Q: The target is a DUF3168 domain-containing protein from Bacillaceae.

Target sequence: MINLKDDILNALESNTDLTSNLDIYKGYPAIFPNKAPANQDFNTYIIYQLINNVDIDYADNEALREYIQFQVSVFTKQGSTTLLGDEINSSMKSLGFFRSYIGEMYESDTGYTHISSRWKTKVRKGEK

Starting binder: MDISDEQYEALFDMLMEAFKNGDDRKAEVIISILEKLLEEDPNAYLAEYIIDRYRVAKARRAAQ

The two are predicted to dock like this:
Amino acid sequence: MINLKDDILNALESNTDLTSNLDIYKGYPAIFPNKAPANQDFNTYIIYQLINNVDIDYADNEALREYIQFQVSVFTKQGSTTLLGDEINSSMKSLGFFRSYIGEMYESDTGYTHISSRWKTKVRKGEK
Amino acid sequence: MDISDEQYEALFDMLMEAFKNGDDRKAEVIISILEKLLEEDPNAYLAEYIIDRYRVAKARRAAQ
């Protein structure tokens, strides 16, 4: 199974227009796989999560590609959500992902606005 | 194995110090431990975070 998590982390944190809006955790932008560390008082942070990975494009009973979906979620207490979405889009497109969904929801319990976007790509086996 | 958040943070500090100093043997030992912890507990999110951070740092150095 092809693992793109470190590529996604690298692309997001290399985008200084994005990371200038994020909090810092142990000297790094607050971008985490699956779950943020507990007991943090972040204003803005990002989660990336594998949603699906399936084998596709078979030849001679062997899959030639993997169809991969990730979710990228922004949690923010600040009002500039369009900028965050646009910068995530720029970073994810640089890796060959396209956006299949974006949604925004305000979580009154926590005060976060949660921006969820889903990203799809096809990757050739052996290429990574 | 049950690892506290403080123990993960200490492993992270040790890993990145070893990486900074070019101590590849120590870095690979620590990564090995973290990979085993994540294999045994897929919910070990701090282990996964540290592994992803290390892989990015390593890839950036290799590209220089």

A: All structures and binding effects here are computed, not measured.

Q: The first step is R to N at position 60, in binder helix 3. R60 hydrogen-bonds to target N10 and S14 and forms a salt bridge with E13. Does this make it bind better?

A: No, it is predicted to bind worse. N60 only grazes target N10, probably being too short to reach the other partners, and has no charge to pair with E13. The starting design remains the parent, the best so far, on which each step builds.

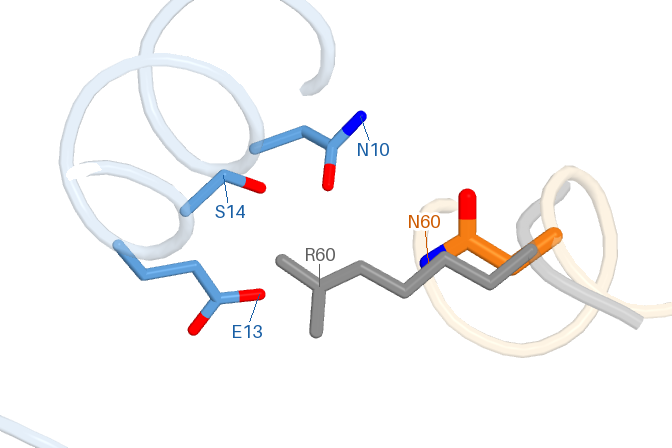
R to N at position 60 near target N10, E13 and S14, with the old side chain gray, the new one orange and target residues blue. The close-ups each come from a single predicted structure, whose polar contacts are dashed; some don't hold up in repeat predictions, and the text doesn't count them.

Q: Next come I to L at position 3, K to R at 20 and L to M at 46. Only L46 has a steady contact, with target P37. Any binding penalty?

A: None; the model gives a bonus, and this becomes the parent. M46 still rests on target P37, while L3 and R20 make no lasting contact. The contacts don't explain the gain.

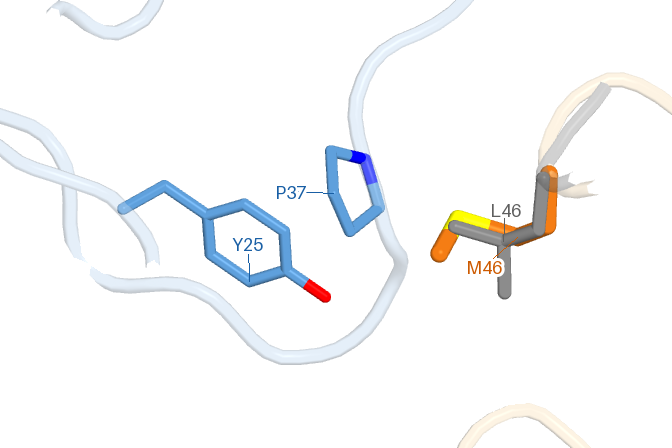
L to M at position 46, with target Y25 and P37.

Q: Take Y to D at position 49 and V to I at 56. Y49 packs against target Y25, F32 and P33, and V56 against D6, L9 and N10. How well does this bind?

A: Much less well than the parent, by prediction, with no reliable pose. Putting a charge against that ring-rich patch is a likely cause, though I56 may contribute.

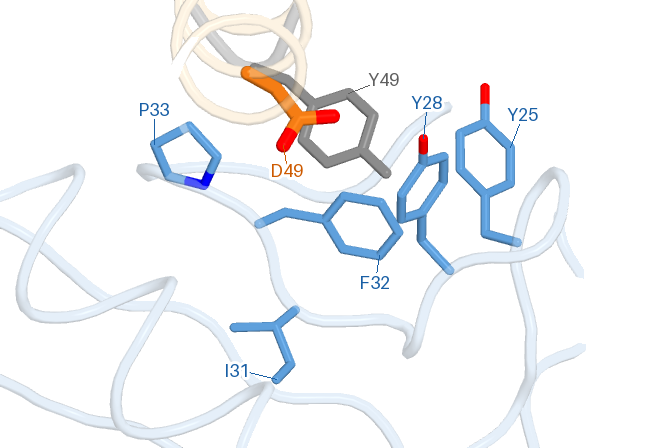
Y to D at position 49, with target Y25, Y28, I31, F32 and P33.

Q: In helix 1, try D to Q at position 5 and D to S at 13. D5 brushes target A38, and D13 pairs with target K26. Would this count as affinity maturation?

A: Yes, predicted affinity rises, and both replacements carry forward. Q5 hydrogen-bonds to target Y25. S13 has no steady contact, but binder E9 takes over the salt bridge to K26, and binder Y45 gains contact with target N34. Either replacement could be responsible.

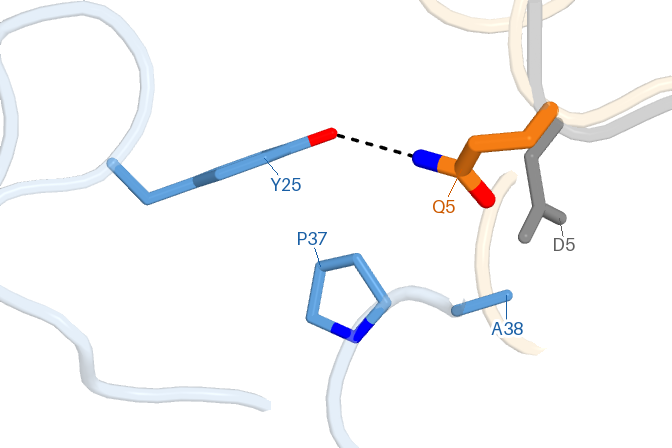
D to Q at position 5, with target Y25, P37 and A38.

Q: Now E to Q at position 9 and R to Y at 53. E9 hydrogen-bonds to target Y25 and pairs with K26; R53 lies against target L9 and Y28 and pairs with E13. Is binding impaired?

A: Yes, severely in the model, which cannot place the binder with confidence. Removing two salt bridges together may be too much.

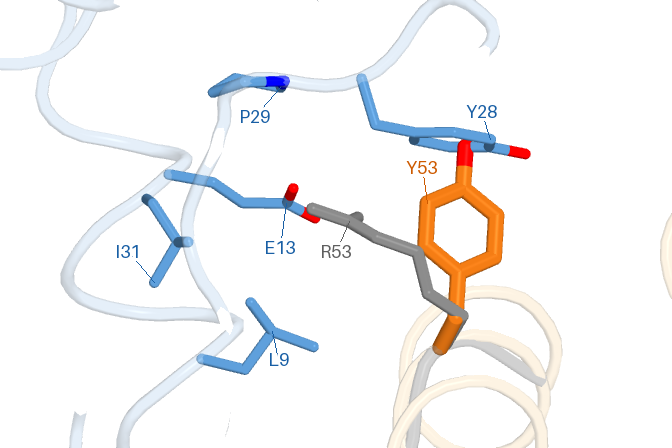
R to Y at position 53, laid onto the parent's pose, with target L9, E13, Y28, P29 and I31.

Q: Does A to R at position 59, where alanine has no steady target contact, improve binding?

A: No, predicted binding stays about the same, so the parent is kept. R59 forms salt bridges with target D6 and D7 but sits near the positive K128, which may offset them.

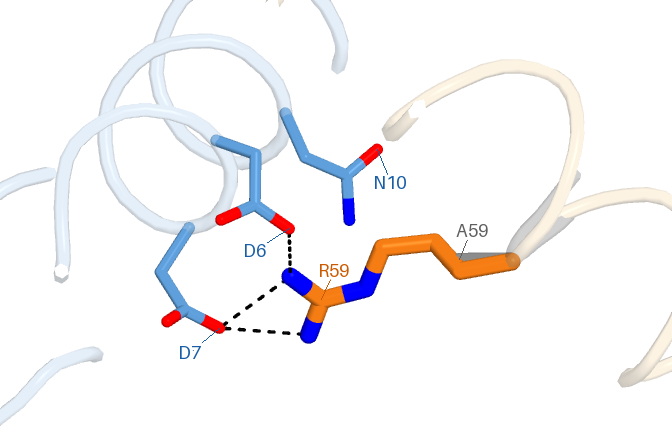
A to R at position 59, with target D6, D7 and N10.

Q: Any penalty from R to M at position 53 and V to E at 56? Both old residues touch target L9, and R53 also reaches Y28 and E13.

A: Yes, a large predicted penalty, and no dependable pose. The pair removes a positive charge and adds a negative one near target D6 and E13, so repulsion is plausible.

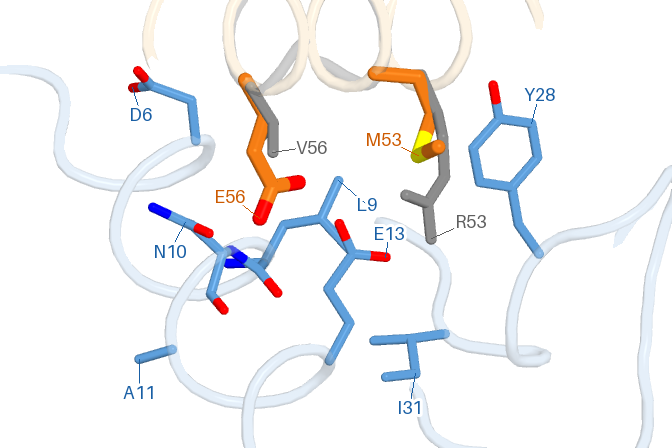
R to M at position 53 and V to E at 56, laid onto the parent's pose, with target D6, L9, N10, E13 and Y28.

Q: Consider E to S at position 9 and E to K at 48. E9 holds target Y25 and K26; E48 pairs with target K5, hydrogen-bonds to N34 and touches P33. How does the binder fare?

A: It is expected to bind far less well, and its placement is uncertain. Both acids facing target lysines are gone, and binder K48 might repel target K5.

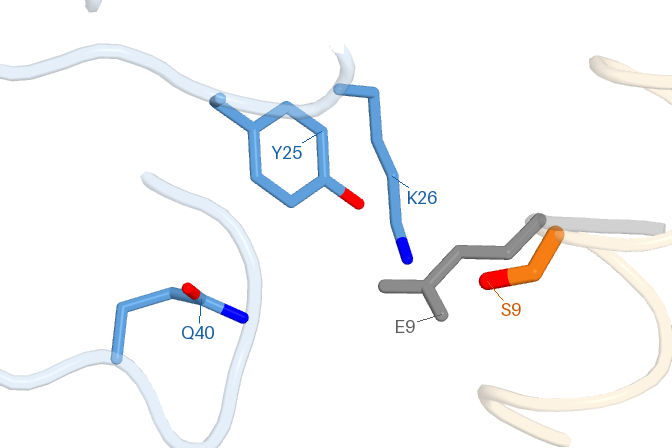
E to S at position 9, laid onto the parent's pose, with target Y25, K26 and Q40.

Q: Would E to L at position 9 with F to G at 12 mature affinity? E9 contacts target Y25 and K26, and F12 packs against K26 and Y28.

A: No, computed affinity erodes sharply, with no trustworthy pose. Leucine cannot make glutamate's polar bonds, while glycine removes the ring and may loosen the helix.

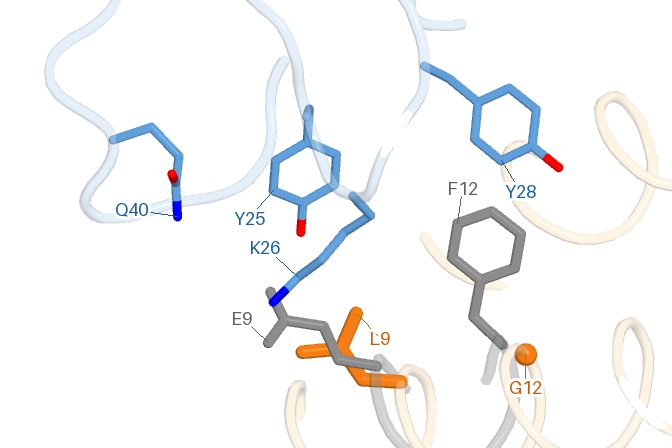
E to L at position 9 and F to G at 12, with target Y25, K26, Y28 and Q40.

Q: Another step combines E to L at position 9, Y to L at 49 and R to Q at 60. The old residues engage target Y25 and K26, the patch around F32, and N10, E13 and S14, respectively. Does this impair binding?

A: Yes, predicted binding is badly impaired, and no convincing pose emerges. Three contact regions change at once, so none can be blamed alone.

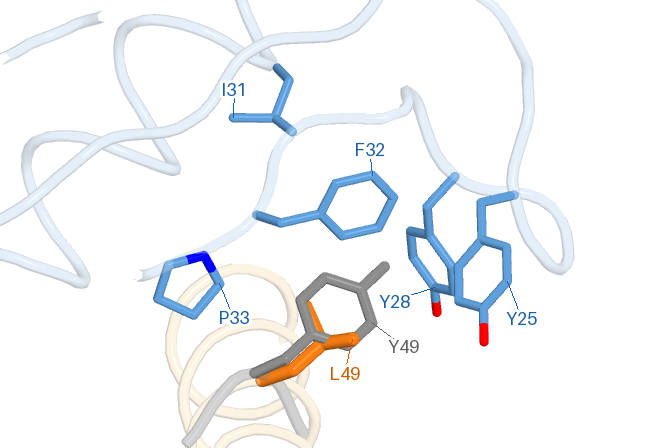
Y to L at position 49, with target Y25, Y28, I31, F32 and P33.

Q: Try F to M at position 12, M to I at 16 and V to I at 56. F12 sits on target K26 and Y28, M16 skims Y28, and V56 meets D6, L9 and N10. Does it bind better?

A: No, it is predicted to bind far worse. M12 keeps the same partners and I16 makes only faint contact, while I56 retains just target L9. Binder E9 gains a hydrogen bond to target Q40 but loses its salt bridge, and binder D52 and R55 lose contacts too, suggesting a disturbed fit.

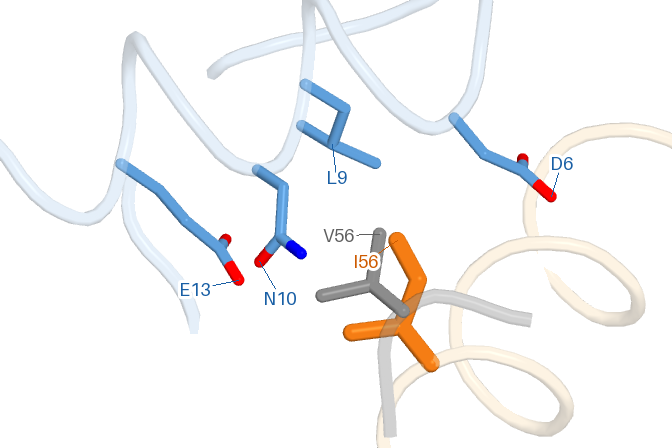
V to I at position 56, with target D6, L9, N10 and E13.

Q: Any penalty from R to L at position 53 alone, where arginine contacts target L9, Y28 and E13?

A: Yes, a heavy one in the model. The binder adopts a different pose, with L53 against target R65 and R124. Arginine seems to help hold this parent at its site.

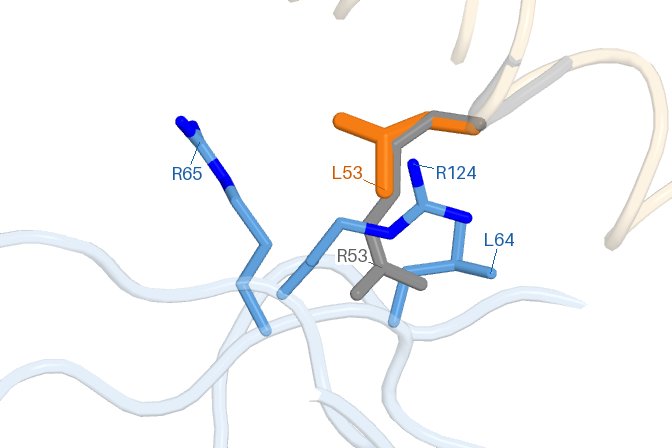
R to L at position 53, with the parent laid onto the new pose beside target L64, R65 and R124.

Q: After R to V at position 53, replacing that same arginine, how well does it bind?

A: Less well than the parent, the model suggests. V53 stays on target Y28 but loses L9 and the E13 salt bridge, which probably accounts for the drop. The contacts don't show why valine keeps the site when leucine doesn't.

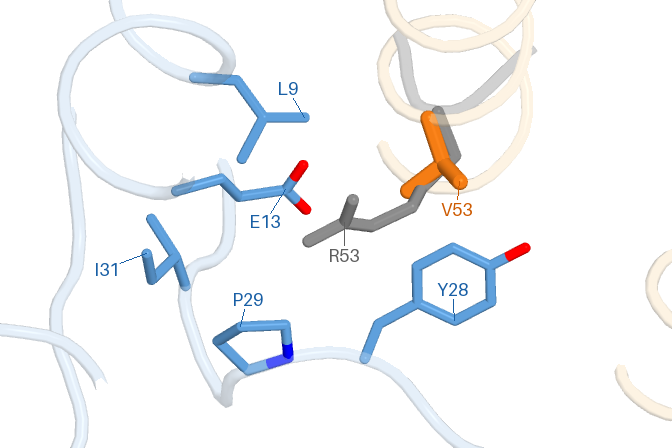
R to V at position 53, with target L9, E13, Y28, P29 and I31.

Q: R55 leans on target D6. Would R to N at position 55 mature affinity?

A: No, predicted affinity stays about flat, and the parent stands. N55 also touches target D6, so the positive charge appears unnecessary.

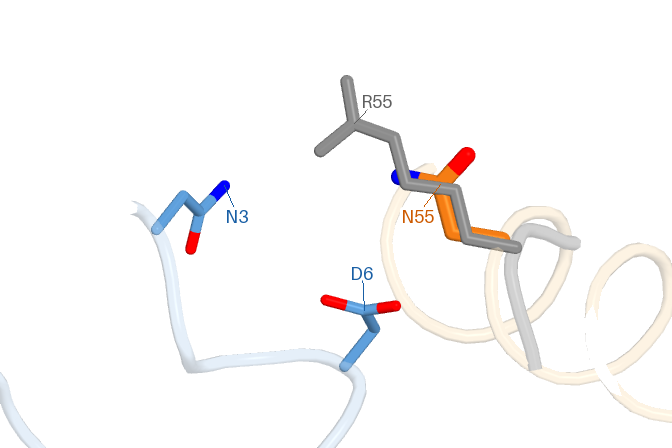
R to N at position 55, with target N3 and D6.

Q: D52 hydrogen-bonds to target Y48. Does D to I at position 52 impair binding?

A: No, it improves predicted binding and becomes the parent. I52 packs against target K5, D6, L9 and P33, and binder R55 gains a salt bridge to D6, though binder Y45 and E48 lose some packing. Covering nonpolar surface and removing an acid beside target D6 likely outweigh the lost hydrogen bond.

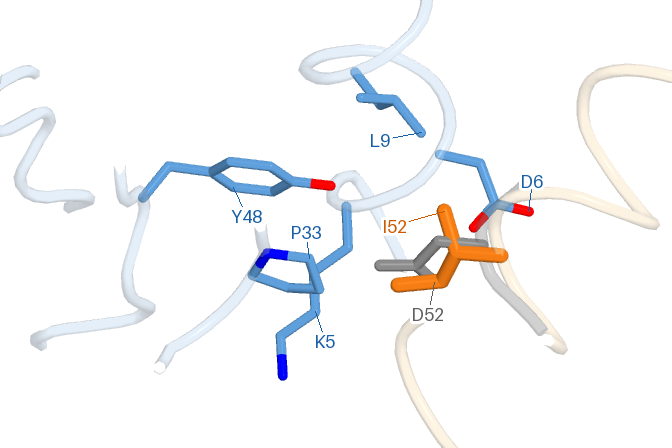
D to I at position 52, with target K5, D6, L9, P33 and Y48.

Q: M16 just brushes target Y28. Does M to L at position 16 strengthen binding?

A: No, computed binding is about level, so M16 stays. L16 packs against target Y28 and binder Q5 hydrogen-bonds to the target A38 backbone, but binder E9 loses its salt bridge. These changes may cancel.

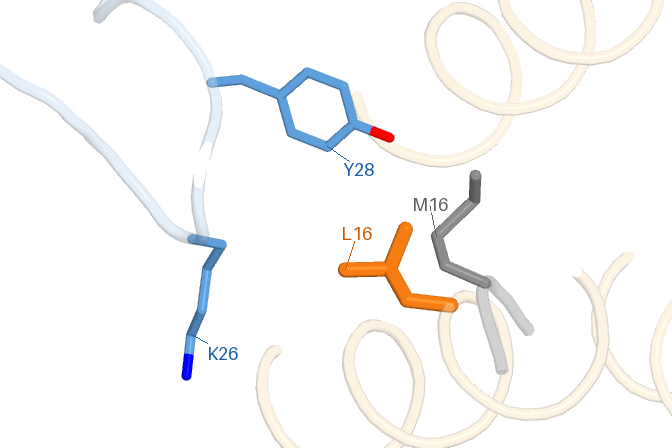
M to L at position 16, with target K26 and Y28.

Q: Any penalty from R to Q at position 53 with R to H at 55? R53 contacts target L9, Y28, E13 and the P29 backbone; R55 pairs with D6.

A: None predicted, and no bonus either, so the parent is unchanged. Q53 keeps target L9 and Y28 and hydrogen-bonds to E13, while H55 hydrogen-bonds to D6. Neutral bonds apparently suffice here.

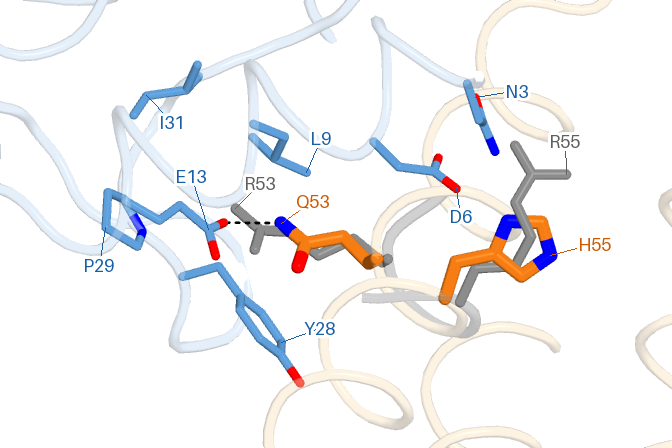
R to Q at position 53 and R to H at 55, with target D6, L9, E13, Y28 and P29.

Q: On this parent, how well does the binder bind after R to L at position 53, giving up the arginine that touches target L9, E13, Y28 and P29?

A: About as well as before, by prediction, so R53 stays. L53 touches only target Y28, which binder M16 now packs against too. The parent that suffered from this replacement differed only in having D52, so I52 probably anchors the helix enough to make the arginine dispensable.

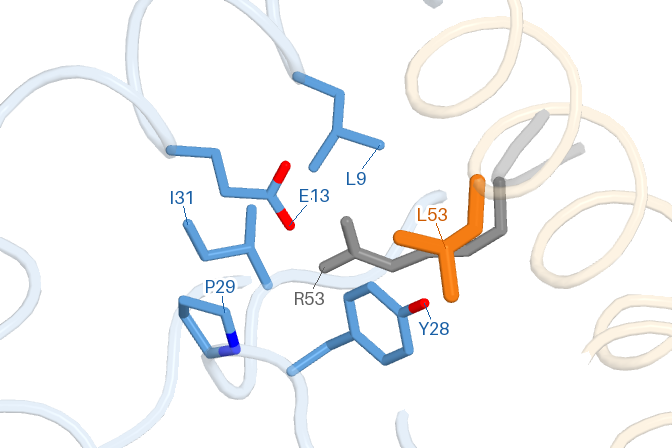
R to L at position 53, with target L9, E13, Y28, P29 and I31.

Q: Which design is best overall?

A: The one with L3, Q5, S13, R20, M46 and I52. It has a confident modelled interface and is predicted to bind far better than the start.

Its sequence: MDLSQEQYEALFSMLMEAFRNGDDRKAEVIISILEKLLEEDPNAYMAEYIIIRYRVAKARRAAQ

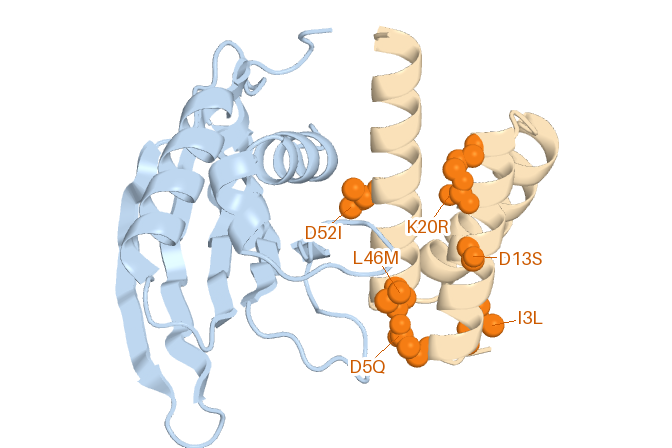
The final complex, with the target pale blue, the binder pale orange and side chains differing from the start as orange spheres.

Q: What does this target want from a binder?

A: The predictions favor a nonpolar center on helix 3, with isoleucine at 52 covering target L9 and P33, and a long positive side chain at 60 reaching target N10, E13 and S14. Arginine at 53 matters with D52 but much less with I52. Positions 16, 55 and 59 tolerate the single replacements tried.

They also favor keeping binder Y49 on the target's rings, F12 against target K26 and Y28, a small nonpolar V56, and acids at 9 and 48 facing target K26 and K5, although these were only replaced in combinations. Binder Q5 near target Y25 and M46 on target P37 likewise arrived alongside other replacements. The models argue against shortening R60, placing acids at 49, 52 or 56, and removing several established contacts at once.